The target is a stress responsive protein from Spirochaetales.

Target sequence: MISHNVFFELKNDSEEAVSKLISECHKYLKPIEGIIYFIAGSMHEEHDRDVNVRDYHVATHVTFRNQEAHDKYQIHPLHNEFAERNKDNWKSVRVFDWLPDYNC

Starting minibinder sequence: SRYFDMSGFTPEQRRVAQEFEDYLHFMRFMSGEAAALRRAGRFGEFRFARDQLLDTARKERPELLRDVRDVGLDVDPYRDAFDAELDIMMRLLS

In silico complex, binder last:
Amino acid sequence: MISHNVFFELKNDSEEAVSKLISECHKYLKPIEGIIYFIAGSMHEEHDRDVNVRDYHVATHVTFRNQEAHDKYQIHPLHNEFAERNKDNWKSVRVFDWLPDYNC
Amino acid sequence: SRYFDMSGFTPEQRRVAQEFEDYLHFMRFMSGEAAALRRAGRFGEFRFARDQLLDTARKERPELLRDVRDVGLDVDPYRDAFDAELDIMMRLLS
Repeated sequence: MISHNVFFELKNDSEEAVSKLISECHKYLKPIEGIIYFIAGSMHEEHDRDVNVRDYHVATHVTFRNQEAHDKYQIHPLHNEFAERNKDNWKSVRVFDWLPDYNC
Repeated sequence: SRYFDMSGFTPEQRRVAQEFEDYLHFMRFMSGEAAALRRAGRFGEFRFARDQLLDTARKERPELLRDVRDVGLDVDPYRDAFDAELDIMMRLLS
């Protein structure tokens, strides 16, 4: 299992632009084969402790079954279309990939 | 918990069996999390999680069982373990 998490900081950070990017994630990313679990949302603006990262607007979480599913996702035509449609409004994009530990 | 005895498996067989077991653990964990959303009255979030978990399980079942077959493992205990976990998930999410 791979946990793939992406944090988008937007140039235009209006509520409309945030809602549009989340809608685009559901339309272009969520349908990609090999995704085990998908969720997207906005930053929780009310959490403002010093340790809270707040310089982003939209986050996506994708769980993949394995490395092959992750690699196919990265080159999928829908993934490329998502990037081409939206990249002009991205100020920064940060990726946090980690390995879930289910051995309890 | 452990689902499969991997004694004597090749590296490829062990990798496939471990990926299968990790998916079964994921199903159990995420079923518990989704059921907690319903108990908390968060019904929209519950339905979003439930529908995705059920849809993914149906799509992944043939792929996971094919991988088991392709590495020369007996498919029957893997099918039985998957269907037992799916039954638990369906009951928790009903």

All structures here are predicted, and every verdict on binding is computed from them rather than measured.

## Candidate 1: Q52L

Q: In the binder's second helix, Gln52 rests against the target's Lys30, Tyr37 and Phe38 and hydrogen-bonds to the Phe38 backbone. Is Q52L likely to reinforce the interaction?

A: No, it likely undermines it severely, and the starting design remains the incumbent, the best so far. The variant cannot be placed reliably on the target. Leucine's side chain cannot form the hydrogen bond, which may explain the loss.

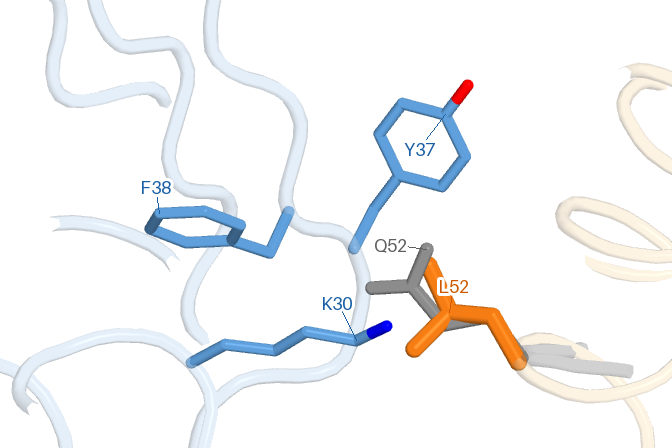
Q52L is shown with target Lys30, Tyr37 and Phe38, the old side chain in gray, the new in orange and target residues in blue. In every panel, a dashed line is a polar contact in that particular model; only those that persist from model to model count as bonds in the text.

## Candidate 2: F29Y

Q: Phe29, in the binder's first helix, leans on target Tyr102. Would you kindly tell me whether F29Y binds more tightly or more loosely than the incumbent?

A: Neither; it is predicted to bind about as well, and is not kept. Tyrosine also meets Tyr102, so the ring seems to suffice and the hydroxyl to add little.

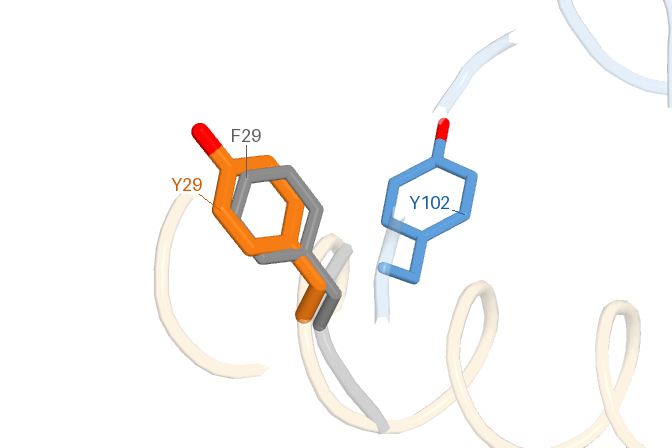
F29Y is shown beside target Tyr102.

## Candidate 3: F26V

Q: The binder's first-helix Phe26 nestles among target Met1, Ile36, Tyr37 and Tyr102. Might you tell me if F26V makes a weaker binder?

A: Yes, a far weaker one in the prediction. Of those partners, valine keeps only Tyr102. Binder Asp22 and Tyr23 pick up contacts with target Tyr102 and Met1, respectively, without making up the loss. Valine is probably too small to span this patch.

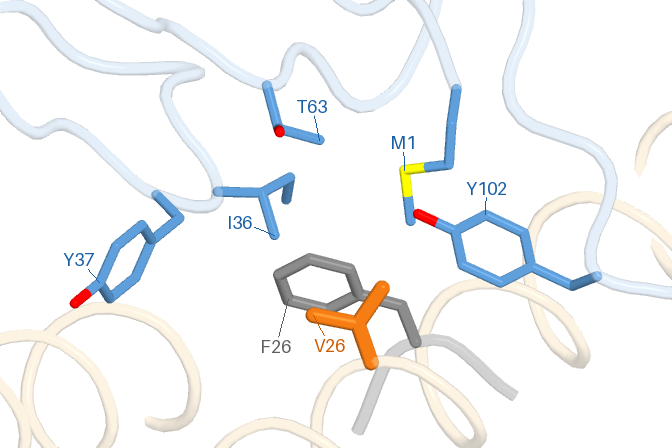
F26V appears among target Met1, Ile36, Tyr37, Thr63 and Tyr102.

## Candidate 4: E60D

Q: Glu60, in the binder's second helix, lies against target Ile36 and forms a salt bridge with target Arg65. Does E60D weaken the interaction?

A: Yes, it weakens the modelled interaction. Aspartate only grazes both partners, and binder Asp67 also loses its bridge to Arg65, although binder Phe26 gains contact with target Thr63. The charge is unchanged, so the shorter reach is the likely cause.

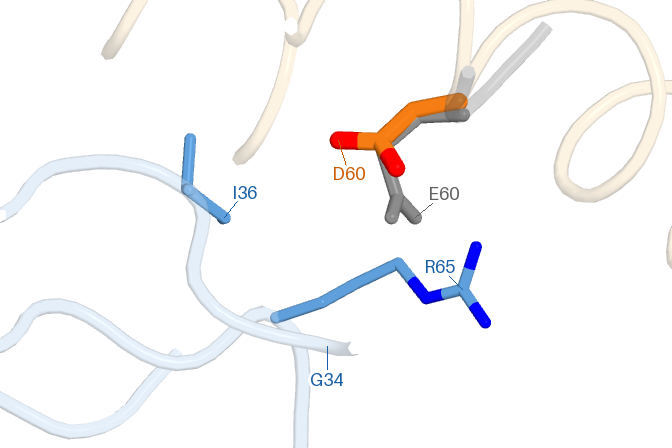
E60D is drawn with target Gly34, Ile36 and Arg65.

## Candidate 5: T56A

Q: The binder's second-helix Thr56 touches target Ile36 and hydrogen-bonds to its backbone. Is the interaction likely to be reinforced by T56A?

A: Yes, likely reinforced, and T56A joins the incumbent. Alanine gives up the hydrogen bond but still touches Ile36. Perhaps the smaller side chain fits more easily, or the bond did not repay the cost of stripping water from the hydroxyl.

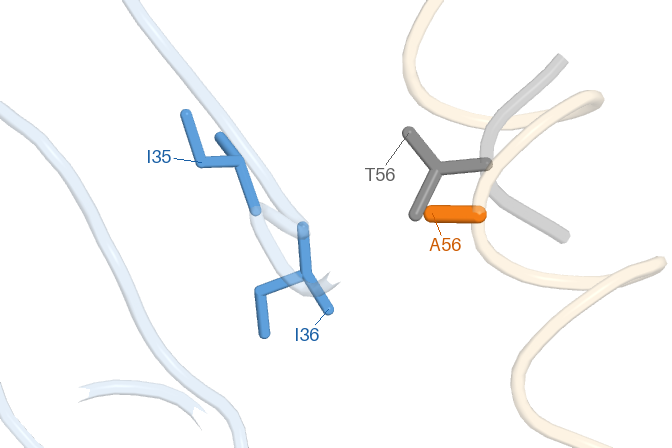
T56A is shown beside target Ile35 and Ile36.

## Candidate 6: A49F+L64Q

Q: Along the binder's second helix, Ala49 meets target Tyr37 and Leu64 meets target Arg65. Would you tell me whether A49F+L64Q binds more tightly or more loosely than the incumbent?

A: Much more loosely, the prediction says. Phe49 touches target Tyr37 and Ile39, and Gln64 stays against Arg65. Binder Tyr23 also reaches target Met1, and binder Glu63 bridges to Arg65. These added contacts do not explain the loss. Crowding at position 49 is possible, but neither replacement is tested alone.

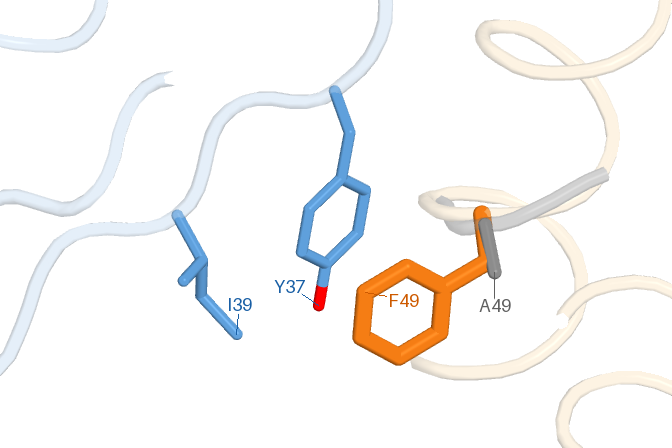
A49F is drawn with target Tyr37 and Ile39.

## Candidate 7: F26I

Q: In the incumbent, binder Phe26 sits against target Met1, Ile36 and Tyr37. I wonder, does F26I make this a weaker binder?

A: Yes, it is computed to be far weaker. Isoleucine touches target Met1 and Tyr102, leaving Ile36 and Tyr37, and the binder shifts on the target. Together with valine, this suggests that being hydrophobic is not enough here without the ring's reach and flat shape.

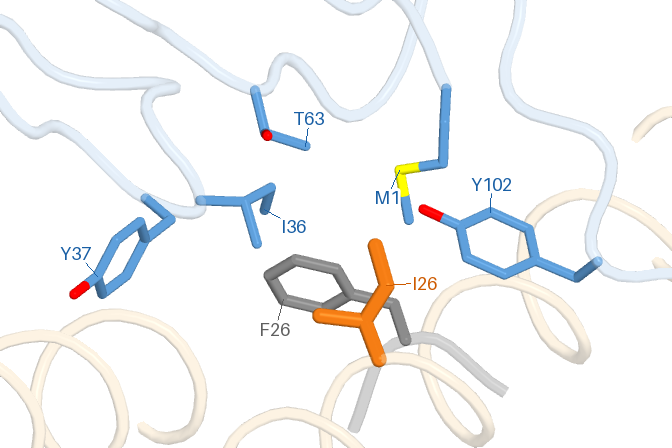
F26I appears among target Met1, Ile36, Tyr37, Thr63 and Tyr102.

## Candidate 8: R2W+Q52M

Q: Arg2, in a binder loop, just brushes target Cys104, while binder Gln52 contacts target Lys30, Tyr37 and Phe38 and bonds to the Phe38 backbone. Does R2W+Q52M weaken the interaction?

A: Yes, it is predicted to weaken it greatly. Trp2 likewise only brushes Cys104. Met52 retains Tyr37 and Phe38 but loses Lys30 and the hydrogen bond. Given Q52L, position 52 is the likelier cause, though the pair leaves this unproven.

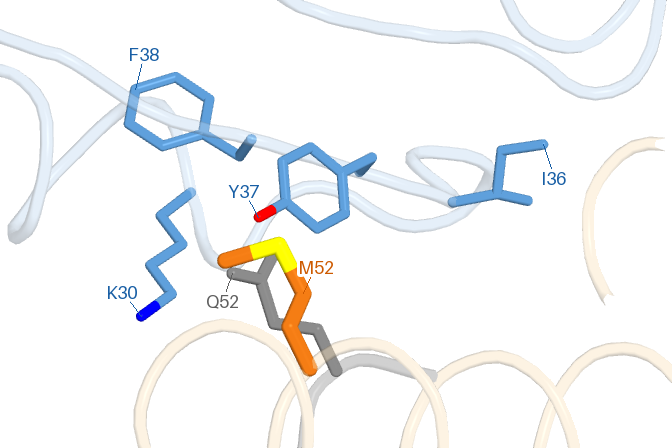
Q52M is shown with target Lys30, Ile36, Tyr37 and Phe38.

## Candidate 9: Q52L

Q: With Ala56 in place, binder Gln52 still touches target Lys30, Tyr37 and Phe38 and makes its backbone hydrogen bond. Is Q52L likely to reinforce the interaction in this setting?

A: No, it likely undermines it badly, and again no dependable bound arrangement emerges. Every nonpolar replacement tried here accompanies a large loss, which suggests that the glutamine amide helps anchor the helix to the target's strand.

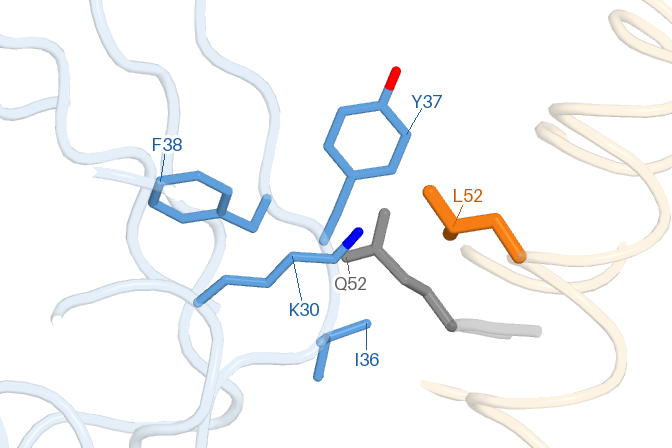
Q52L is drawn with target Lys30, Ile36, Tyr37 and Phe38.

## Candidate 10: D67E

Q: Asp67, in the binder's second helix, forms a salt bridge with target Arg65. Would you be so kind as to say whether D67E binds more tightly or more loosely?

A: More tightly than the incumbent, by prediction, so D67E is carried forward with T56A. Glutamate makes the same bridge, and its extra methylene may let the charges meet with less strain.

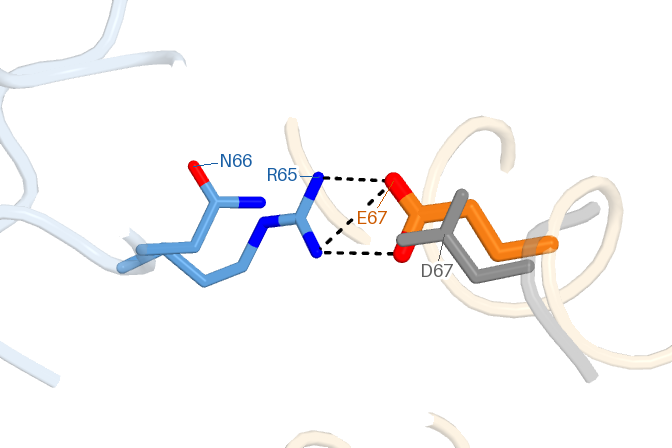
D67E is shown beside target Arg65 and Asn66.

## Candidate 11: F26N+F29W

Q: Binder Phe26 now contacts target Met1, Ile36, Tyr37 and Tyr102, and binder Phe29 also touches Tyr102. Might you tell me if F26N+F29W makes a weaker binder?

A: Yes, a weaker binder is expected. Asn26 touches Met1 and Tyr102 and hydrogen-bonds to the latter, which binder Asp22 now meets too. Trp29 finds no lasting partner. Losing Ile36 and Tyr37 is a plausible cause, as with valine and isoleucine, but the two replacements' effects cannot be separated.

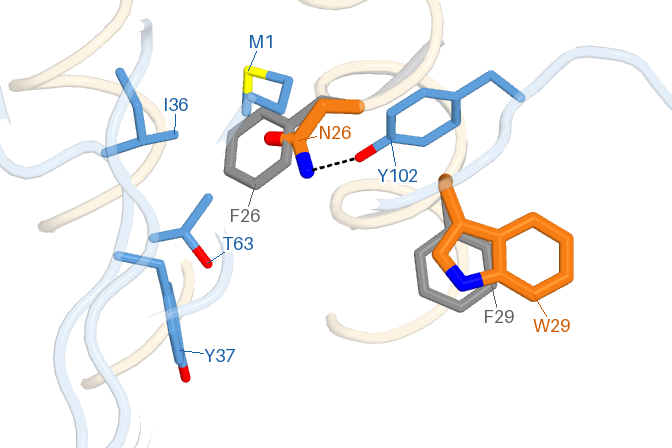
F26N+F29W appears with target Met1, Ile36, Tyr37, Thr63 and Tyr102.

## Candidate 12: K59R

Q: Lys59, in the binder's second helix, has no consistent contact with the target. Does K59R weaken the interaction?

A: No, the predicted interaction is essentially unaffected, and Lys59 stays. Arginine adds a hydrogen bond to the backbone of target Ile35, but the cost of pinning down a long, flexible side chain may cancel the gain.

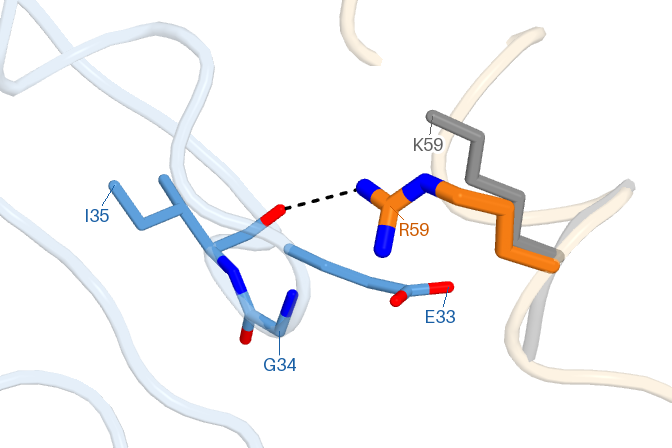
K59R is drawn with target Glu33, Gly34 and Ile35.

## Candidate 13: E19Q+E67R

Q: The binder's first-helix Glu19 grazes target Asn66, while its Glu67 bridges to target Arg65. Is the interaction likely to be reinforced by E19Q+E67R?

A: No, it is likely undermined by a wide margin. Gln19 has no stable contact, and Arg67 only skims Asn66. Binder Tyr23, Phe29 and Glu60 also lose their packing against target Arg65, Tyr102 and Ile36, respectively. Trading a salt bridge for a like charge probably hurts, though E19Q may contribute.

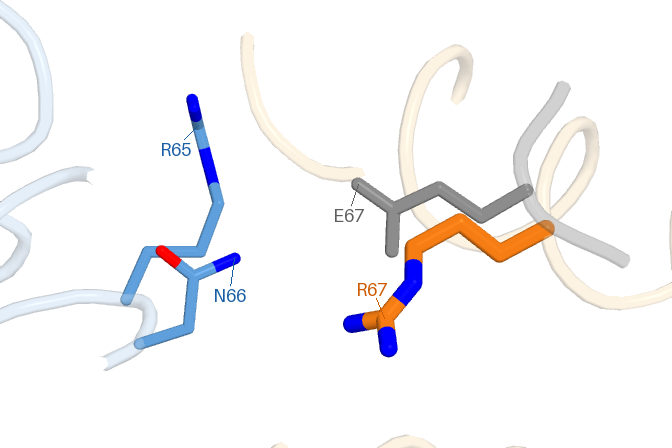
E67R is shown beside target Arg65 and Asn66.

## Candidate 14: E67N

Q: Binder Glu67 pairs its negative charge with target Arg65. Would you tell me whether E67N binds more tightly or more loosely than the incumbent?

A: More loosely, as modelled. Asparagine hardly reaches Arg65, and binder Tyr23 loses its contact with that residue. Since the similarly sized aspartate could form the bridge, charge appears to matter here as well as length.

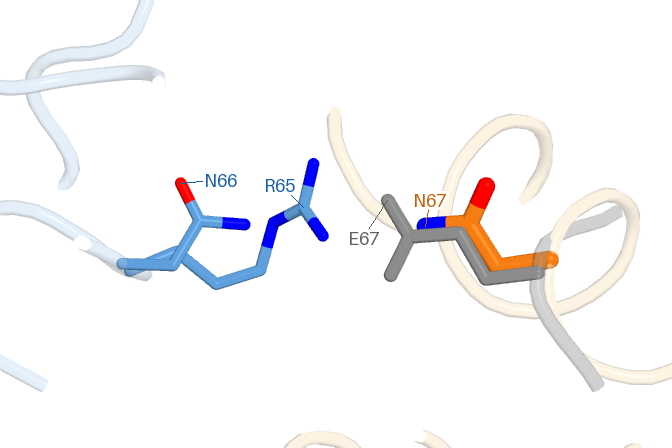
E67N is drawn with target Arg65 and Asn66.

## Candidate 15: E63K+L64M

Q: In the binder's second helix, Glu63 only brushes target Arg65, while Leu64 rests against it. I wonder, does E63K+L64M make this a weaker binder?

A: Not weaker; it is predicted to be stronger, in fact, and both replacements enter the incumbent. Lys63 still only brushes Arg65, and Met64 rests against it. Binder Glu67 comes near the like-charged target Glu68, while binder Phe48 and Glu60 lose packing against target His26 and Arg65, respectively. These contacts do not account for the gain, and neither replacement can be credited alone.

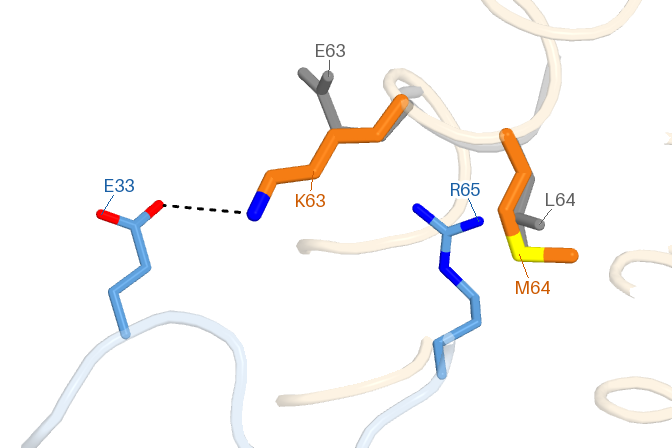
E63K+L64M appears with target Glu33 and Arg65.

## Candidate 16: D22M

Q: Asp22, in the binder's first helix, makes glancing contact with target Met1 and Tyr102. Does D22M weaken the interaction?

A: No, the computed interaction is essentially unaffected, and the incumbent stands. Methionine settles against both residues, but they lie in loops at the ends of the target chain, where further packing may be worth little.

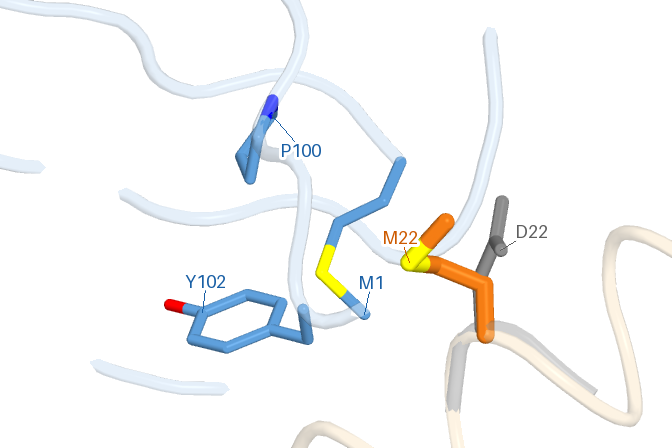
D22M is shown with target Met1, Pro100 and Tyr102.

## The resulting design

The best design carries T56A+E63K+L64M+D67E. It is predicted to bind far better than the starting design, with a confidently modelled interface.

Its sequence: SRYFDMSGFTPEQRRVAQEFEDYLHFMRFMSGEAAALRRAGRFGEFRFARDQLLDAARKERPKMLREVRDVGLDVDPYRDAFDAELDIMMRLLS

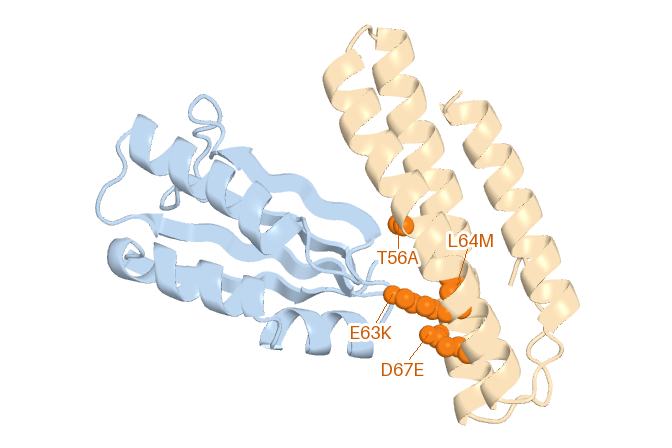
The whole complex shows the target in pale blue and the binder in pale orange, with side chains that differ from the start as orange spheres.

## What this target wants from a binder

The predictions favor a binder that covers the target strand from Ile36 to Ile39. Two binder side chains stand out: a large aromatic ring at Phe26, reaching target Ile36 and Tyr37, and the amide of Gln52, bonding to the target's Phe38 backbone. Alanine is preferred to threonine at binder position 56. Binder Tyr23, Met30, Phe48 and Ala49 complete the packing along the strand, while His25 and Phe29 meet target Tyr102, with tyrosine about as good at 29.

Around target Arg65, the predictions favor glutamates at binder positions 60 and 67, apparently for both charge and reach, along with Lys63 and Met64 as a pair.

They disfavor smaller side chains at binder position 26, nonpolar ones at 52, a shorter acid at 60, loss of the negative charge at 67, and the combination A49F+L64Q. Added contacts at positions 22 and 59 bring no clear predicted benefit, so preserving the fit along the strand and the salt bridges to Arg65 comes first.